Target, the mercury resistance regulator from Actinomycetes: MKVKAGRYEGQGGAGMLIGELSRRTGVNAHLLRYYESQGLLRPTRSPGGYREYTDDVVLTVTQIRNLLAAGLSTQEIAYTLPCATGPSPELEPCAKVLDVLRARLRGIDARIDALLDTRRSLGDYIEATERRRRATDASGGPPACEPRPAPPGSRIPS

Starting minibinder: SLSAEELRIIEAMLKDGAKHLNENSELPEKDYEELFDLYGEVMEDPTRETAERFIEFYERIRQ

Modelled complex:
């Protein structure tokens, strides 16, 4: 027992190591270290030099995964994610997160609209080509065209 | 098994792949987890087979 050291070291830094955080979150330890490198996690160091995480970091990892699944970059997440180990939550960080999420949703909606336009265009080509094929079959006409050979390794069927 | 140089190349691919996902992926959470899971398999069992699976996925996300 350290009677004269003042604060006992375990009191302020008691937490879990990266292996336990990995098990609790289901996130590979290498990815957790990547999150740290991106400024999304800020562990302390144990006396042995290992990363130490507080229990509320499990929630932080869940929040990171959810925001990544919503399509945010790590820089956008770092901007919007309040420090989970901070002393108090503030409504302004929550409002900024909501604004970022709404902007992302508008971007997703725009991409959906663009994909729908592309889908419509391809459908028009298919329909027109099928009409010509039916007319050609009925009259015995020659083939409309021959596709150019695809480069090796392309995704175009040969 | 893999040499130390080969492992350094795999790590460089991991860093490049993570950067690419951050800048270019529409669904980066799933791809981050797969990339790092495959990297973890290389680190757990450093063989040509585990490395090839990682490199194949890395090349796929880089397209």
């Amino acid at each position: 027992m350290k009677v004269k050291a003042g604060r006992y070291e375990g009191q302020g830094g008691a937490g879990m190591l990266i292996g336990e955080l990995s098990r609790r979150t289901g996130v590979n330890a290498h990815l957790l270290r990547y999150y740290e490198s991106q400024g999304l996690l800020r562990p302390t160091r144990s006396p042995g030099g290992y990363r130490e995480y507080t229990d509320d970091v499990v929630l932080t990892v869940t929040q990171i995964r959810n925001l990544l699944a919503a399509g945010l970059s790590t820089q956008e997440i770092a901007y919007t994610l309040p420090c989970a180990t901070g002393p108090s939550p503030e409504l302004e960080p929550c409002a900024k997160v909501l604004d970022v999420l709404r902007a992302r949703l508008r971007g997703i909606d725009a991409r959906i609209d663009a994909l729908l336009d592309t889908r419509r265009s391809l459908g028009d080509y298919i329909e027109a080509t099928e009409r010509r094929r039916r007319a050609t079959d009925a009259s015995g006409g020659p083939p409309a065209c021959e596709p150019r050979p695809a480069p090796p390794g392309s995704r175009i069927p040969s | 098994s893999l040499s130390a140089e080969e492992l350094r190349i795999i790590e460089a691919m991991l860093k490049d792949g993570a950067k690419h996902l951050n800048e270019n992926s529409e669904l980066p959470e799933k791809d981050y987890e797969e990339l790092f899971d495959l990297y973890g398999e290389v680190m757990e069992d450093p063989t040509r087979e585990t490395a090839e699976r990682f490199i194949e996925f890395y090349e796929r996300i880089r397209q």

All structures and binding changes described here are computed predictions, not laboratory measurements.

## Design 1

With E to V at position 33 and Y to W at position 39, both in the binder's second helix, predicted affinity is about preserved. V33 loses the salt bridge to target R65, while W39 keeps a ring against target H30 and adds a hydrogen bond. The effects may cancel, or both may be small. The starting sequence remains the current lead.

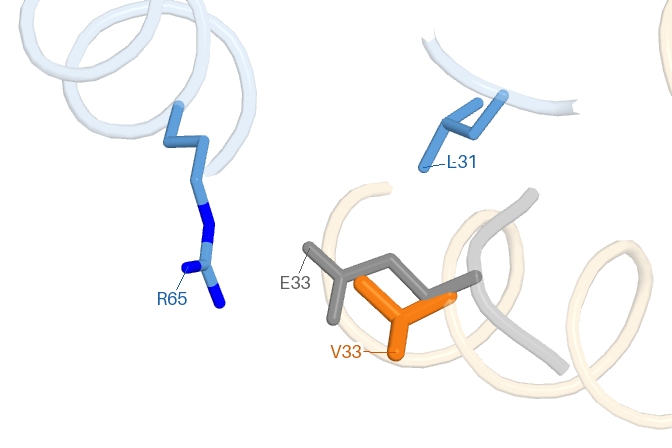
E to V at position 33, with the old side chain gray, the new one orange, and target L31 and R65 blue. Dashes in these pictures mark polar contacts in a single prediction; the text goes by what most predictions agree on, which may be fewer bonds.

## Design 2

This binder carries R to E at position 8 and E to L at position 26, and is predicted to outperform the current lead. Position 8, in the first helix, has no lasting target contact either way. In the loop, L26 gives up a salt bridge to target R111 but still lies against it, and binder N24 gains a backbone hydrogen bond to that arginine. Leucine may suit the arginine's hydrocarbon stem, though neither swap is tested alone. Both carry forward.

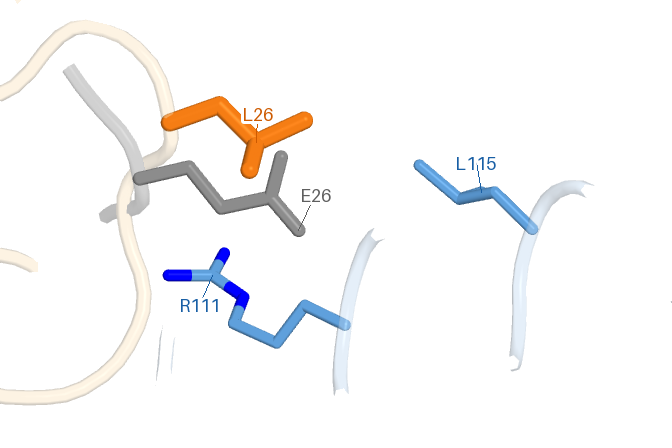
E to L at position 26, with target R111 and L115.

## Design 3

According to the prediction, F to W at position 36 with D to I at position 37 makes the binder far worse at holding the target. In the current lead, F36 nestles among target H30, L31 and Y34, while D37 only grazes target N28. The variant cannot be placed reliably, so crowding by the larger ring is only a possible cause.

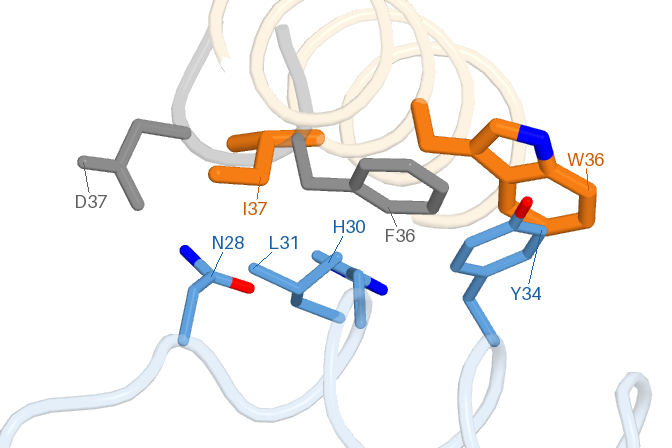
F to W at position 36 and D to I at position 37, with target N28, H30, L31 and Y34.

## Design 4

The variant with L to Y at position 26 and G to D at position 40 shows poorer computed binding. Y26 still rests on target R111, and D40 hydrogen-bonds to target H30, which glycine hardly reaches. These contacts do not explain the loss, and both swaps are dropped.

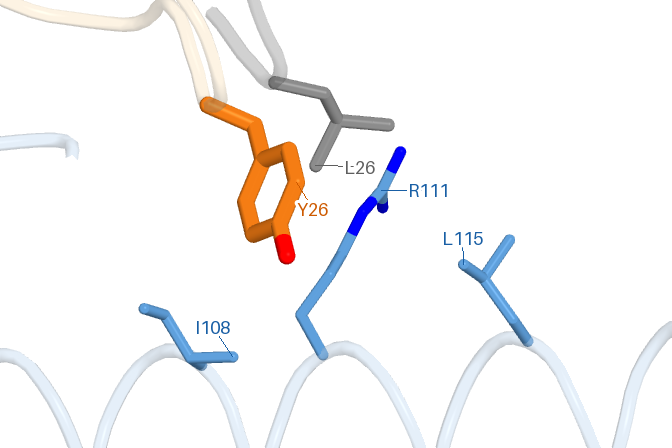
L to Y at position 26, with target I108, R111 and L115.

## Design 5

Versus the current lead, the design with L to D at position 26 and F to I at position 36 is probably a much weaker binder. The swaps remove the leucine beside target R111 and the ring against target H30, L31 and Y34. No dependable bound arrangement emerges. Branched isoleucine may be a poor substitute for a flat ring, but aspartate could contribute too.

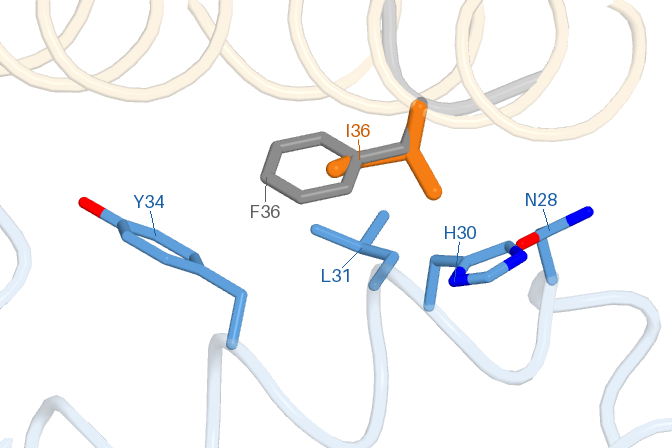
F to I at position 36, overlaid on the earlier design's pose, with target N28, H30, L31 and Y34.

## Design 6

In the modelling, N to Y at position 22 with F to I at position 36 appears to compromise binding severely. Besides losing the F36 ring, the binder loses the first-helix amide that sits against target S73 and hydrogen-bonds to target T74. Where the new side chains settle is uncertain, and the two losses cannot be separated.

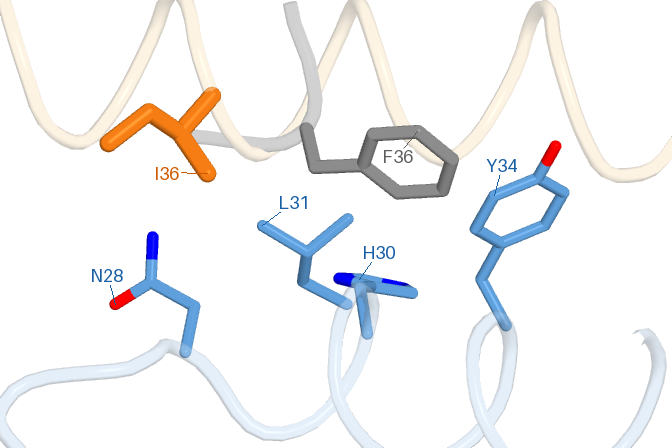
F to I at position 36, with target N28, H30, L31 and Y34.

## Design 7

With Y to S at position 32 and D to P at position 37, predicted affinity falls steeply. Binder Y32 normally spans target L31, Y34 and L68, a patch that serine is probably too small to cover. Proline may also distort the second helix. Both ideas are tentative, since the variant's placement is unreliable.

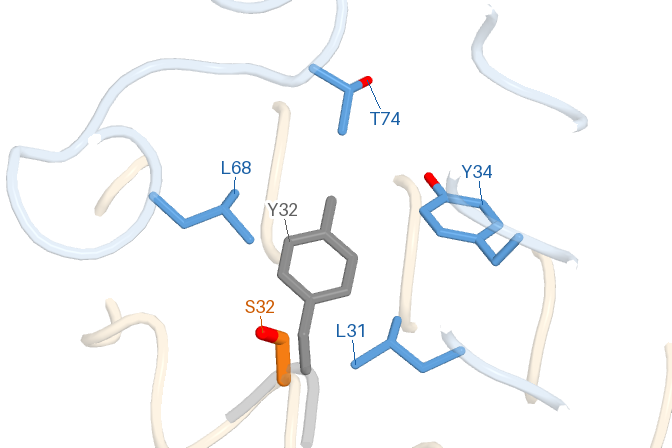
Y to S at position 32, overlaid on the earlier design's pose, with target L31, Y34, L68 and T74.

## Design 8

This design carries N to G at position 24 and Y to A at position 32, and is expected to underperform the current lead. G24 keeps the backbone hydrogen bond to target R111. A32 only brushes target L31 and leaves Y34 and L68, although binder N22 gains a hydrogen bond to Y34. Lost aromatic packing is a plausible cause, and glycine may also loosen the first helix.

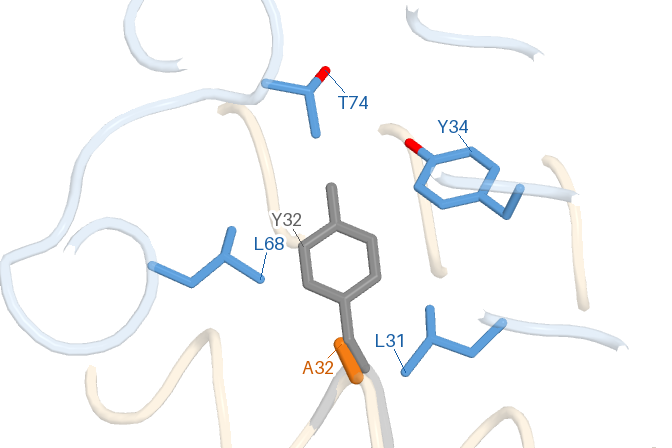
Y to A at position 32, with target L31, Y34, L68 and T74.

## Design 9

By the prediction, S to Y at position 25 with E to I at position 29 leaves the binder worse at holding the target. Where the loop serine skims target R111, Y25 reaches target R104 and G107, hydrogen-bonding to the former. I29 keeps target L68 and A69 but loses both packing and a salt bridge with R65, which may outweigh the new loop contacts.

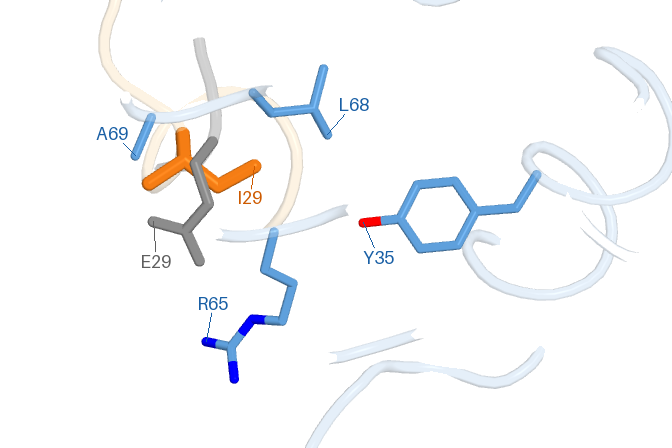
E to I at position 29, with target Y35, R65, L68 and A69.

## Design 10

The variant with F to M at position 36 shows far poorer predicted binding. This lone swap leaves the binder without a trustworthy docked position. Methionine is hydrophobic but flexible, so the surface formed by target H30, L31 and Y34 seems to need phenylalanine's particular size and flat shape. That fits the tryptophan and isoleucine designs too.

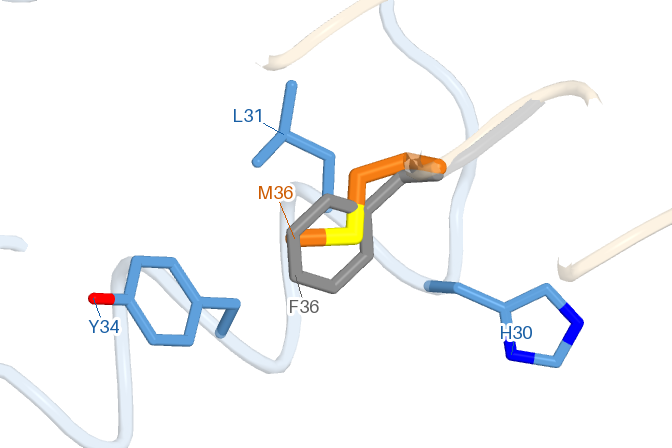
F to M at position 36, overlaid on the earlier design's pose, with target H30, L31 and Y34.

## Design 11

Against the current lead, the design with N to M at position 22 and P to S at position 28 is predicted to be much weaker. M22 loses the hydrogen bonds to target T74 and only skims that region, while S28 loses proline's contact with target G71. Binder N24 also releases target R111, though S25 gains a hydrogen bond to target R104. Together these changes suggest a rearrangement around the binder's loop.

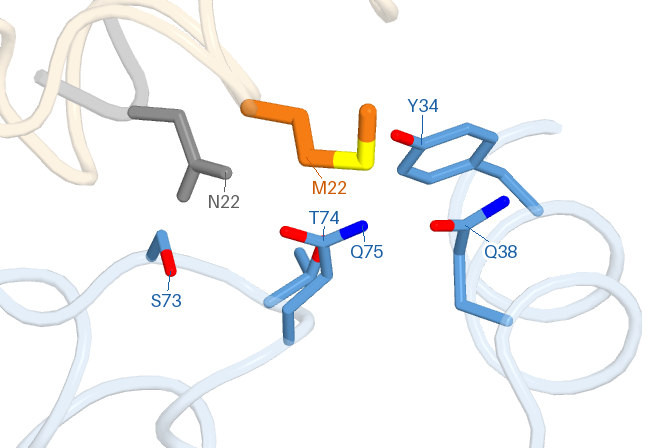
N to M at position 22, with target Y34, Q38, S73, T74 and Q75.

## Design 12

As computed, E to L at position 29 appears to boost binding. Early in the second helix, L29 gives up the salt bridge to target R65 but still fits against R65, L68 and A69. This patch seems to value nonpolar packing over charge. Shape may matter as well, since the isoleucine in design 9 misses R65. The swap joins the current lead.

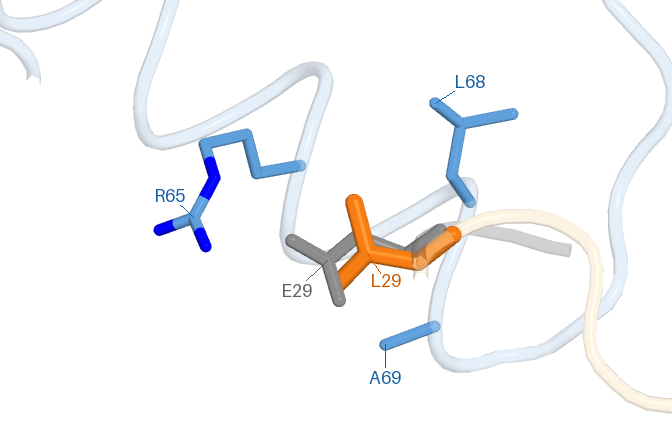
E to L at position 29, with target R65, L68 and A69.

## Design 13

Where Y to K at position 39 is made, predicted affinity drops sharply. Tyrosine leans on target H30, whereas lysine finds no stable partner. Since tryptophan is tolerated in design 1, an aromatic face against this histidine is probably what counts.

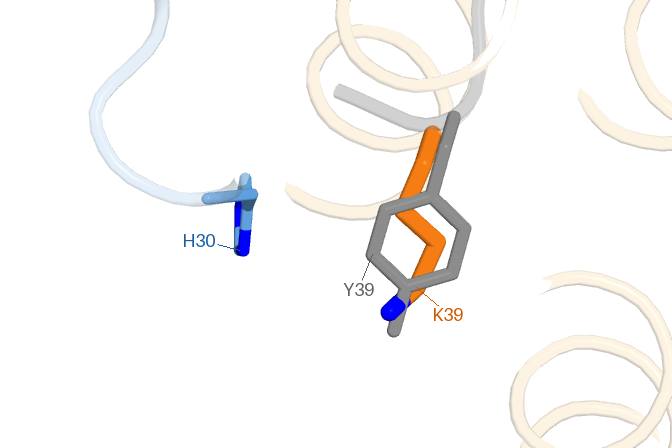
Y to K at position 39, with target H30.

## Design 14

This binder carries L to I at position 21 and N to Y at position 24, and outperforms the current lead in modelled binding. Both sit in the first helix. Position 21 has no persistent target contact before or after, and Y24 makes the same backbone hydrogen bond to target R111 as asparagine. The contacts leave the gain unexplained. Both swaps carry forward.

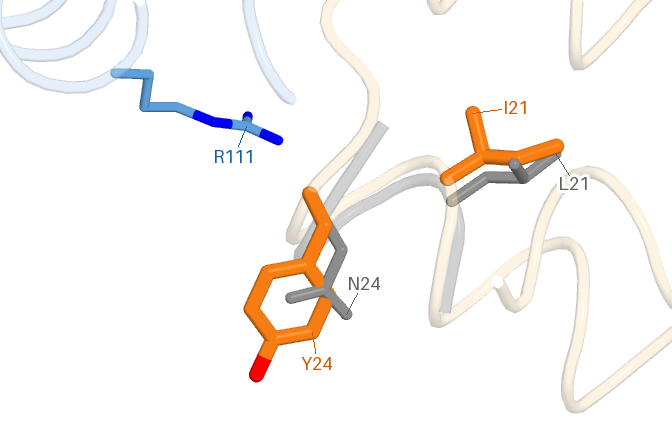
N to Y at position 24 and L to I at position 21, with target R111.

## Design 15

According to the prediction, L to I at position 26 makes the binder little better or worse at holding the target. Isoleucine meets target R111 more lightly than leucine does, suggesting that close packing is not essential here. The current lead keeps L26.

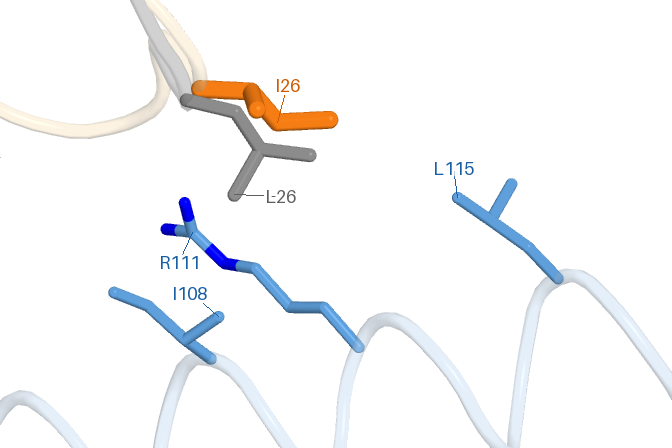
L to I at position 26, with target I108, R111 and L115.

## Design 16

The variant with L to I at position 26 and G to S at position 40 shows essentially unchanged computed binding. This time I26 rests against target R111 as leucine does. S40 turns a glancing contact with target N28 into a hydrogen bond, perhaps gaining little over a bond to water. Neither swap is kept.

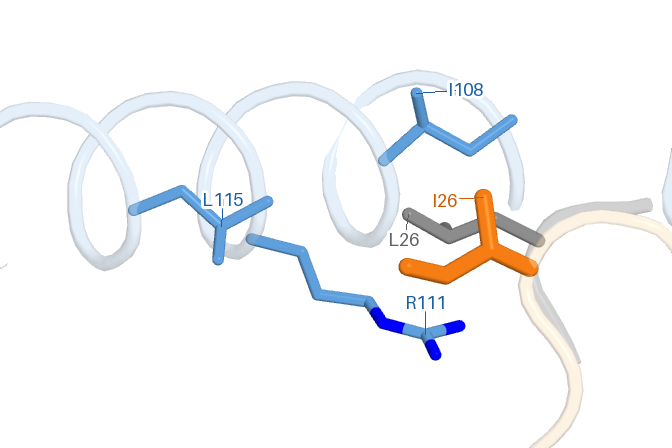
L to I at position 26, with target I108, R111 and L115.

## Design 17

Versus the current lead, the design with L to M at position 29 and Y to L at position 32 is predicted to be the weaker binder. M29 retains leucine's partners. L32 still meets target Y34 and L68 but loses L31 and the hydrogen bond that Y32 makes to Y34 in the current lead. New contacts, binder N22 to target Y34 and binder M43 to target H30, apparently fail to compensate. The missing ring is the likelier cause, though it is not isolated.

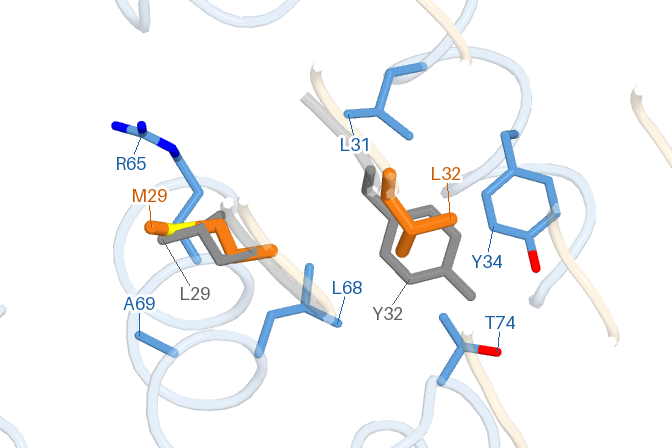
Y to L at position 32 and L to M at position 29, with target L31, Y34, R65, L68 and A69.

## Design 18

In the calculation, E to W at position 33 appears to compromise binding badly. Glutamate lies against target L31 and forms a salt bridge with R65, whereas tryptophan contacts target G26 and V27 instead. Valine loses the same bridge in design 1 without a net penalty, so bulk is the more plausible problem.

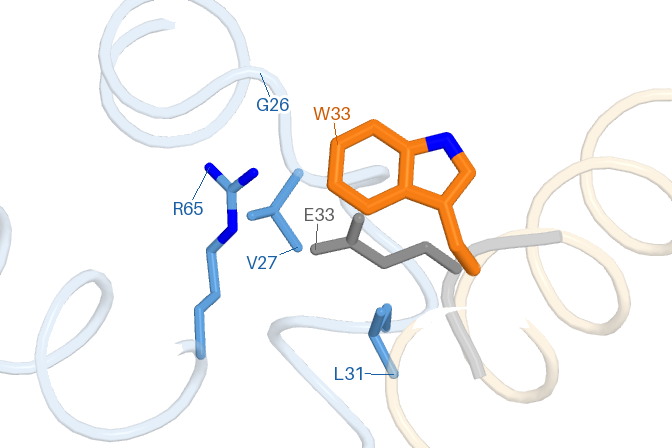
E to W at position 33, with target G26, V27, L31 and R65.

## Final design

Design 14 is the overall best, with far better predicted binding than the start and a confidently modelled interface. It carries R to E at position 8, L to I at position 21, N to Y at position 24, and E to L at positions 26 and 29.

Final sequence: SLSAEELEIIEAMLKDGAKHINEYSLLPLKDYEELFDLYGEVMEDPTRETAERFIEFYERIRQ

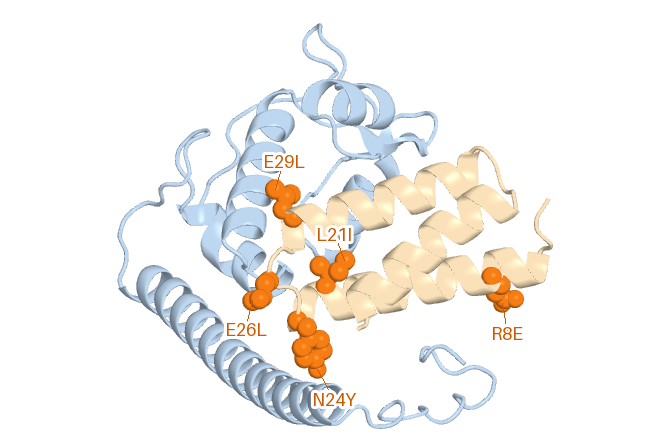
The whole final complex, with the target pale blue, the binder pale orange, and side chains that differ from the start as orange spheres.

The predictions favor an aromatic face on the binder's second helix: phenylalanine at 36 against target H30, L31 and Y34, tyrosine at 32 across target L31, Y34 and L68, and a ring at 39 on target H30. They favor leucine at 29 against target R65, L68 and A69, and leucine or isoleucine at 26 beside target R111, even at the cost of salt bridges. The best design also keeps N22 hydrogen-bonded to target T74 and P28 against target G71, though neither is tested alone.

The predictions argue against replacing binder F36, or placing lysine at 39 or tryptophan at 33. Paired swaps also caution against shrinking Y32 or putting proline within the second helix. Added hydrogen bonds at binder positions 25, 39 and 40 come with no net predicted gain, so preserving well-fitted packing appears to matter more.